The target was an amidohydrolase-related domain-containing protein.

Target sequence: MSANPKKITALTNVRIFDGNRILDPSTVIIDGEAIGSTDATPTETIDANGAVLLPGLIDAHIHLHGPENLAQLADHGVTTAFDMATWPLELLTSLRNHPGVITNILACGIPATAPGSIHSCMPTLPAEALLSTAADGEKFVTDRVAEGADYIKVVADVPGPTQETVDAIVRTAHQYGKKVIAHAVTTVATAMAQAADVDVITHVAMDRQFNEEEITAMVRNHRISIPTLVMMKRVAERRGAKYDIARQNVAALHRAGVPILAGTDANTAPGSPATVAHGVTLHEELELLVDCGLSPVEVLRAATSLPARYFGLTDRGVVAPGYRADLVLVRGDPTEDIRVARNIEGIWIGGSDT

Starting minibinder: MSSEEKLERVEELIAILSEESPETIMILDMVADWLEEGTVVEAIRKMLRRMLLMENPDIRELAEIMLELVKNPEHIEKLKEIFREFEE

A model of the two together, with the target as the first chain:
Amino acid sequence: MSANPKKITALTNVRIFDGNRILDPSTVIIDGEAIGSTDATPTETIDANGAVLLPGLIDAHIHLHGPENLAQLADHGVTTAFDMATWPLELLTSLRNHPGVITNILACGIPATAPGSIHSCMPTLPAEALLSTAADGEKFVTDRVAEGADYIKVVADVPGPTQETVDAIVRTAHQYGKKVIAHAVTTVATAMAQAADVDVITHVAMDRQFNEEEITAMVRNHRISIPTLVMMKRVAERRGAKYDIARQNVAALHRAGVPILAGTDANTAPGSPATVAHGVTLHEELELLVDCGLSPVEVLRAATSLPARYFGLTDRGVVAPGYRADLVLVRGDPTEDIRVARNIEGIWIGGSDT
Amino acid sequence: MSSEEKLERVEELIAILSEESPETIMILDMVADWLEEGTVVEAIRKMLRRMLLMENPDIRELAEIMLELVKNPEHIEKLKEIFREFEE
């Protein structure tokens, strides 16, 4: 018995989401790890029966604890995820290289914190993550870059790292060509991140609504928001805070033109701000973003083309020949009702079905 | 202060901190979670030592008292009971 020839799969009668709308039925070729040319001769055919094909979903904010998290992400159509602090480095490396059909991971390693901040109280956090000075900030970034970090994460607790320390982190990261993502859940923390020239604000202030000047600064400085409303809602419920402030702030950022990316803060570790399950909660996040006034089309982009674009992933986030075959087949039209994105009939990661 | 008096003071500090702010509730939740983890007493001690660096004097006092209490496994079990009631 000879080895089988290279598998080329034709998905027939499939309706592509092209980033703007659902197209009329056509055929999509999966050829190795990529979306192939329609000229290819398929070795197998799958009749999608009018189902919608999305690019693989991207969760722009997770944490990782073990290989089960990768399976949970993949099972819900998340083909790429941005880790926003997983340690130790050995665990993170093991998960990024985990064998099988798994979610692709970008990562920062450990986050920058400070002595006396809430997040520094996590006992598993290495002491090198507790920064007191600008020089500590410079060394922190240099060490993360040497570890292969894709971007730098800072936790802007108040009290927490000083303005001088955050400034040094951003300056040093930018010298290495790396973005800085700041955890900021208050307007004061957001202002500190803004003054330091942070690129991405993750979470969203829940202490009060942003004023016009604050929003204008985010637009002018090209800030990106990853609000993680699933986490914010659970924290608000537990701690008696007003989730509606977070919702209103995201709505205002969106109306002003700040790019919104979908992310969950998926995390089930002891001491995390909230328990947020991997994979399934991205779909909850998409629904919460619609509640903020994003259209279903805008929400689909927030989980596909936008995170790919802003994080420099030029090979994914689009269903087109030459792109990675990271694909999710869904029953129904998620551009009319975002909840339909949960009705998954097929998932491919790098052309391999899960 | 006797062990019983320390445990009563922990209950008082939980009541105070649970009404102060979302941030103080987060600390109490973190303490509760790591107490239930159960297999890493050294993690509990490390968390408490880091809490001593916080500006809030009630958090520092809670950490000081709990560092003494966790030296005895029987007190750890009582602390678990106290924090379970808080999470209720």

All structures and binding outcomes described here were predicted by computer, and none was measured.

## Candidate 1

I25T/D33L/K46A was predicted to impair binding. On the binder, Asp33 in helix 2 had hydrogen-bonded to the target's backbone at Gly271, and Lys46 in helix 3 had done so at Pro123. Leucine and alanine side chains cannot form such bonds, and both largely lost touch with the target. Thr25 still lay against the target's Arg239, so the missing bonds seemed the likelier cause.

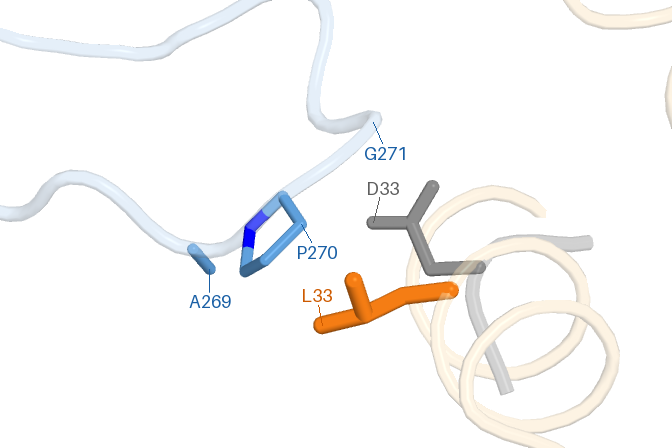
D33L beside target Ala269, Pro270 and Gly271, with the old side chain gray, the new one orange and target residues blue. Here and below, any dashes link polar atoms that lie close in one sampled model; a bond that most other predictions lack is treated as absent in the text.

## Candidate 2

I27L/W34Y/E55P came out ahead in the prediction and became the baseline. Leu27 still rested on the target's Ile118 and Cys121, and Pro55 on its Pro159. Tyr34 preserved tryptophan's hydrogen bond to the backbone of target Pro270 while giving up contact with Thr124. Proline may have stiffened the binder's loop, but the largely unchanged contacts did not explain the gain.

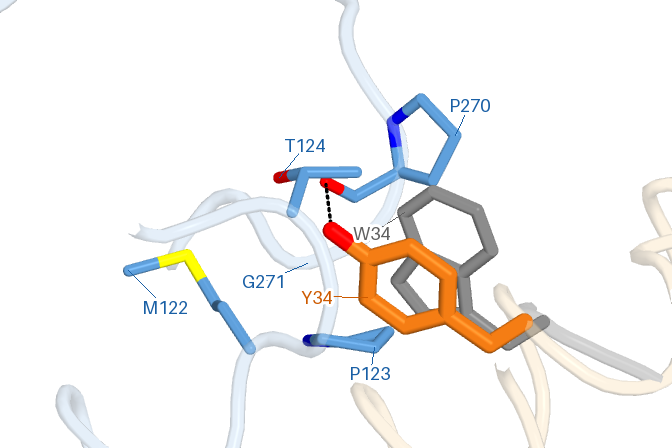
W34Y among target Met122, Pro123, Thr124 and Pro270.

## Candidate 3

With D29Y/M47L/R50K, predicted affinity was far lower. Tyr29 still reached the target's Arg238 but, being uncharged, forfeited aspartate's salt bridges to it and to Arg239. Arg50 had hydrogen-bonded to the target's backbone at Ser120, Met122 and Leu125, and lysine lost the Ser120 bond. Leu47 moved from target Pro123 to Cys121. The polar losses plausibly mattered, though no single mutation could be blamed.

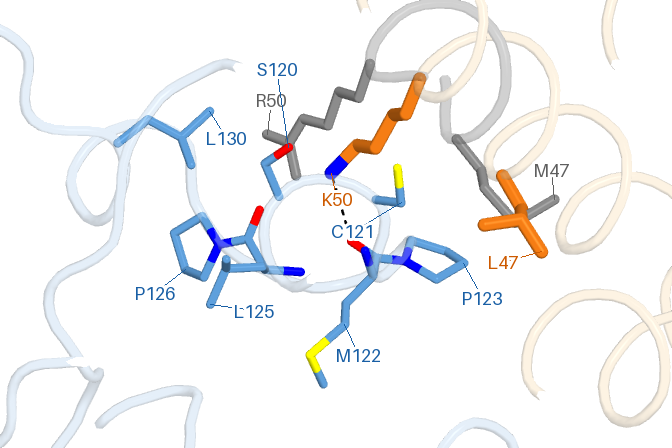
R50K and M47L near target Ser120, Cys121, Met122, Pro123 and Leu125.

## Candidate 4

M54V/F86W/E87Q was predicted to improve binding and was carried forward into the baseline. In the binder's loop, the shorter Val54 kept methionine's contact with target Gly116 but no longer reached Ile118 or Cys121. Meanwhile, Pro55 settled against the target's Gly116, and Tyr34 against its Thr124. Trp86 and Gln87, in helix 5, only grazed target Arg238. A better-seated loop was one possible explanation.

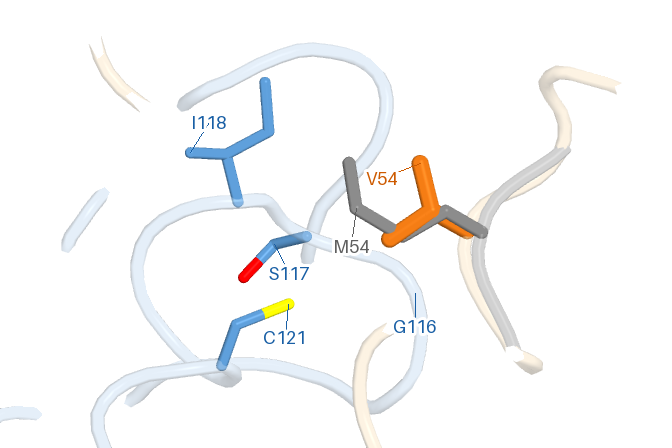
M54V beside target Gly116, Ser117, Ile118 and Cys121.

## Candidate 5

E11A/E37V/A43E made the design less likely to bind, by the model. Binder position 11 made no lasting contact before or after, Val37 stayed on target Pro270, and Glu43 merely brushed the target's Pro123 and Thr124. Yet the binder shifted, separating its Ile25 from target Arg239 and bringing its Glu23 near the target's Asp157, another negative charge. The mutated residues' own contacts did not account for the movement.

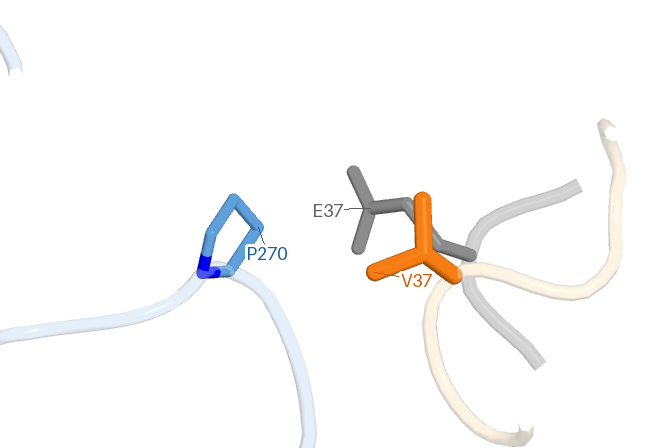
E37V next to target Pro270.

## Candidate 6

S2T/E23Q/E37V left predicted affinity about the same, so the baseline stayed. Binder position 2 lay outside the interface, and Gln23, like the glutamate before it, only skimmed target Ile118. Val37 again sat on the target's Pro270, suggesting that this nonpolar ring needed no charged partner.

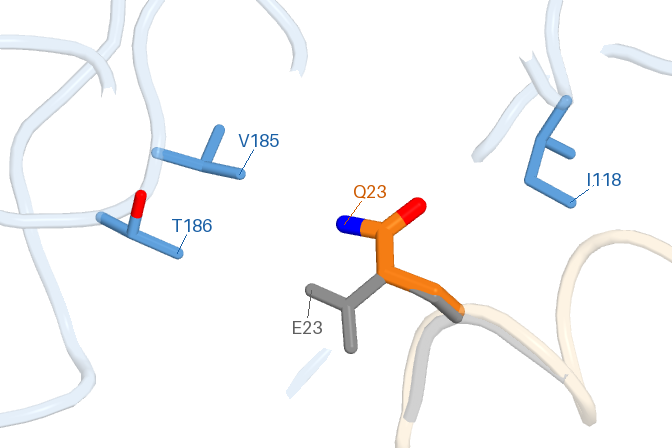
E23Q near target Ile118, Val185 and Thr186.

## Candidate 7

T24S/M26Q/A43E was predicted to be harmless but was not kept. Ser24 lost only a faint contact with target Ile118. Gln26 gave up methionine's packing against the target's His119, stayed on Ile118 and Arg239, and hydrogen-bonded to the latter, perhaps an even trade. Glu43 remained at the fringe.

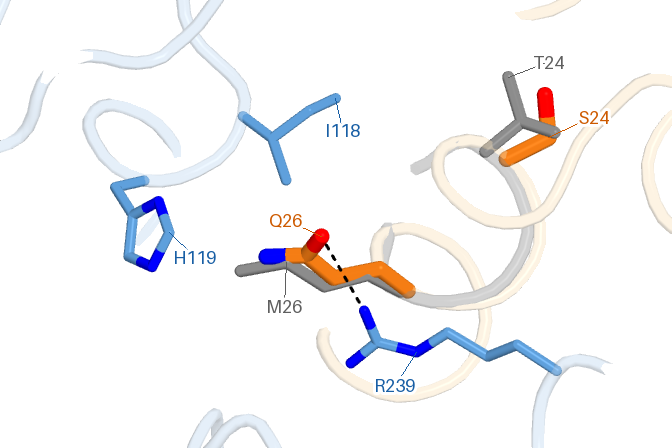
M26Q and T24S with target Ile118, His119 and Arg239.

## Candidate 8

M26Q/A43E/K46R finished roughly level with the baseline in the prediction and did not replace it. Arg46 reproduced lysine's packing and backbone hydrogen bond at target Pro123, where Glu43 now also rested. Gln26 formed no hydrogen bond this time, so its tolerance apparently did not depend on one.

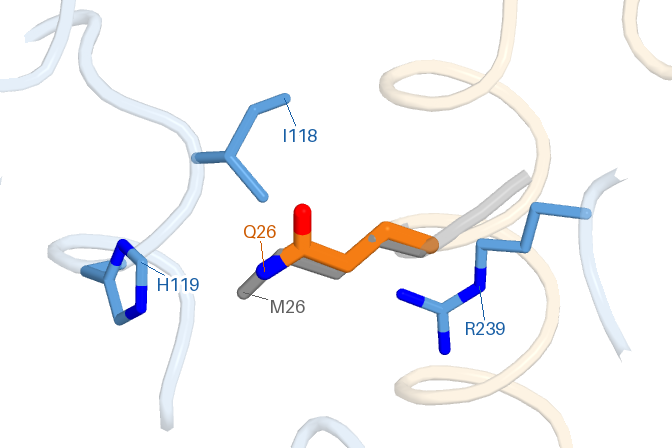
M26Q beside target Ile118, His119 and Arg239.

## Candidate 9

L27V/R50K/L53F was predicted to be very harmful. The smaller Val27 held on to target Ile118 but lost Cys121. Lys50 retained arginine's backbone hydrogen bonds yet no longer reached the target's Leu130, while Phe53 stayed peripheral. The binder's Tyr34 also came away from target Met122 and Thr124. Poorer packing may therefore have been costly even with those bonds intact.

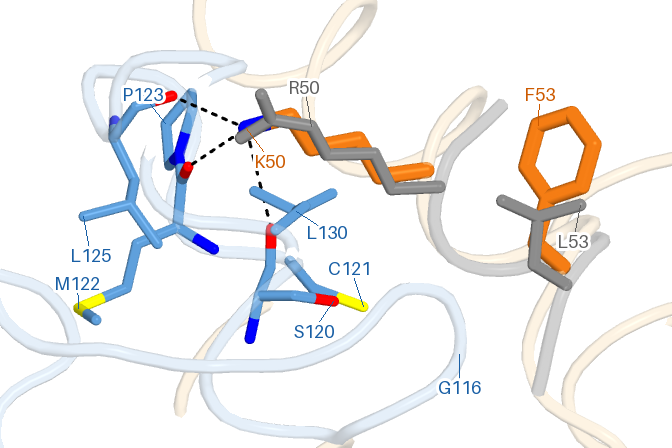
R50K and L53F near target Gly116, Ser120, Cys121, Met122 and Leu130.

## Candidate 10

I25V/Y34R/V54A fell far behind in the prediction. Tyr34 had spanned the target's Met122, Pro123, Thr124 and Pro270. Arginine kept only Pro123 and lost the backbone hydrogen bond at Pro270. Ala54 scarcely reached target Gly116, whereas Val25 still contacted target Arg239. The likeliest inference was that a flexible, charged chain could not replace an aromatic ring bridging these target loops.

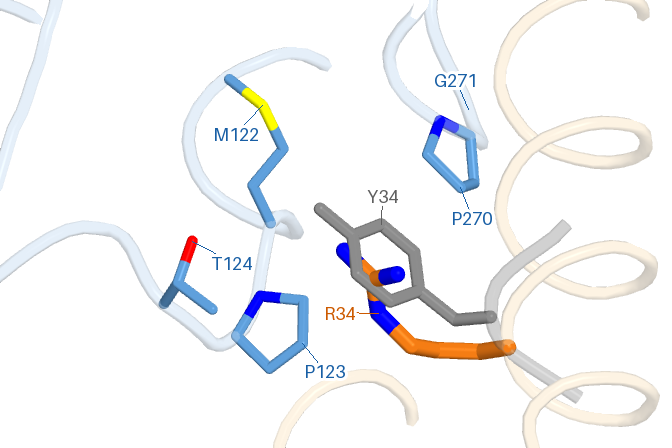
Y34R among target Met122, Pro123, Thr124 and Pro270.

## Candidate 11

M26Q/E37V/K46R made no appreciable difference to predicted binding, and the baseline stood. Val37 and Arg46 preserved the contacts with target Pro270 and Pro123, respectively. Gln26 hydrogen-bonded to the target's His119 and Arg239. Such bonds need not bring a gain, because polar groups must give up bonds to water to form them.

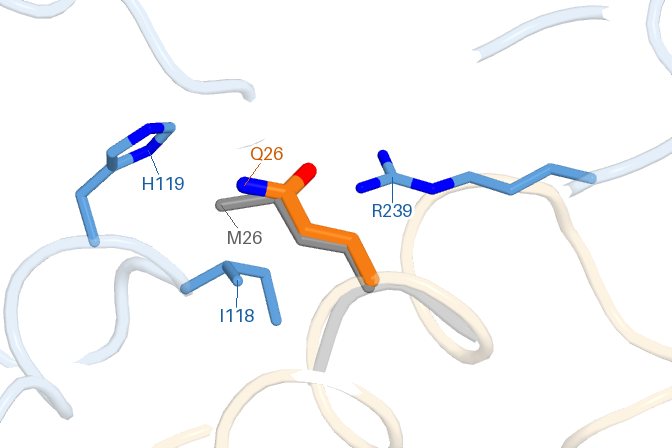
M26Q with target Ile118, His119 and Arg239.

## Candidate 12

For M26W/M47V/V54H, predicted affinity was lower. The bulky Trp26 reached further across the target, hydrogen-bonding to its backbone at Gly271 and Ser272. Val47 stayed on target Pro123, and His54 switched from target Gly116 to Pro159. However, the binder's Tyr34 lost target Met122 and Thr124, and its Met51 lost target Cys121. These disruptions may have outweighed the new contacts.

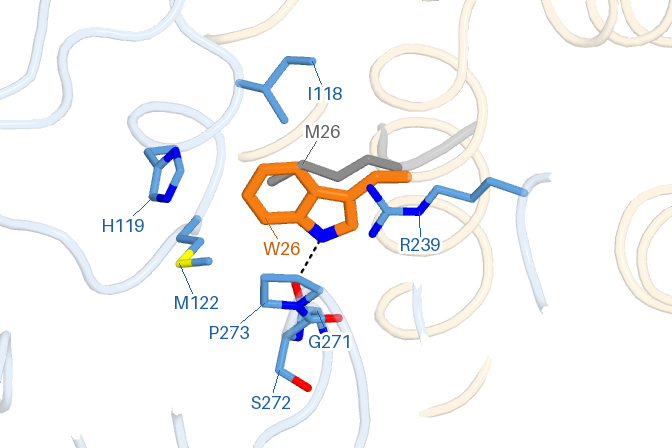
M26W amid target His119, Met122, Arg239, Gly271 and Ser272.

## Candidate 13

K46P/M47F/R50K was predicted to impair binding severely. Binder positions 46 and 50 lost their hydrogen bonds to the target's backbone, Phe47 moved from target Pro123 to Cys121 and Met122, and the whole binder shifted. Proline lacks the backbone hydrogen that helps hold a helix together, so it may have distorted helix 3.

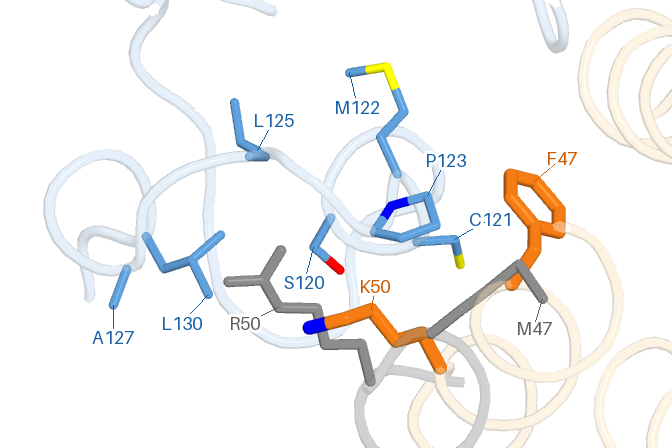
R50K and M47F near target Ser120, Cys121, Met122, Pro123 and Leu125.

## The final design

Candidate 4 was the best overall, far ahead of the starting design in the prediction. It carried I27L/W34Y/M54V/E55P/F86W/E87Q.

Final sequence: MSSEEKLERVEELIAILSEESPETIMLLDMVADYLEEGTVVEAIRKMLRRMLLVPNPDIRELAEIMLELVKNPEHIEKLKEIFREWQE

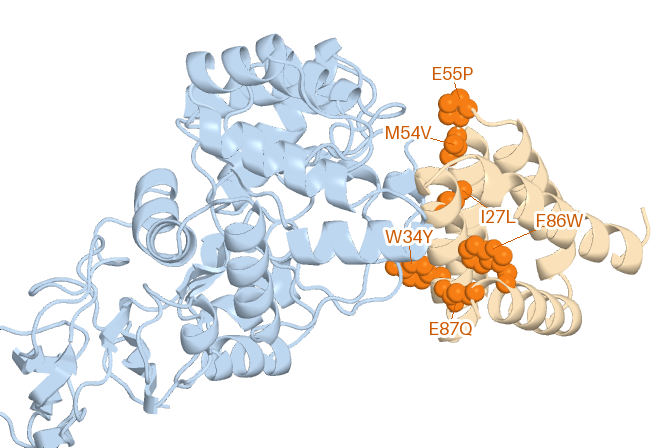
The final complex, with the target pale blue, the binder pale orange and side chains that differ from the start as orange spheres.

The predictions favored a binder that covered the target's Ile118, Cys121 and Pro123 with nonpolar side chains, here Leu27, Met30, Met47 and Met51, with compact Val54 and Pro55 beside target Gly116. Around these sat an acidic Asp29 for target Arg238, an aromatic Tyr34 between target Pro123 and Pro270, and Asp33, Lys46 and Arg50 hydrogen-bonding to the target's backbone. The binder tolerated glutamine at 26, arginine at 46 and, in most combinations, valine at 37 or glutamate at 43.

Because mutations came in groups, the warnings remained inferences. Every candidate containing R50K fell far behind in the prediction, making Arg50 the strongest case for leaving a residue alone. The predictions also disfavored candidates that removed the charge at binder position 29, the ring at 34 or the hydrogen bonding at 33 and 46, or that put proline in helix 3.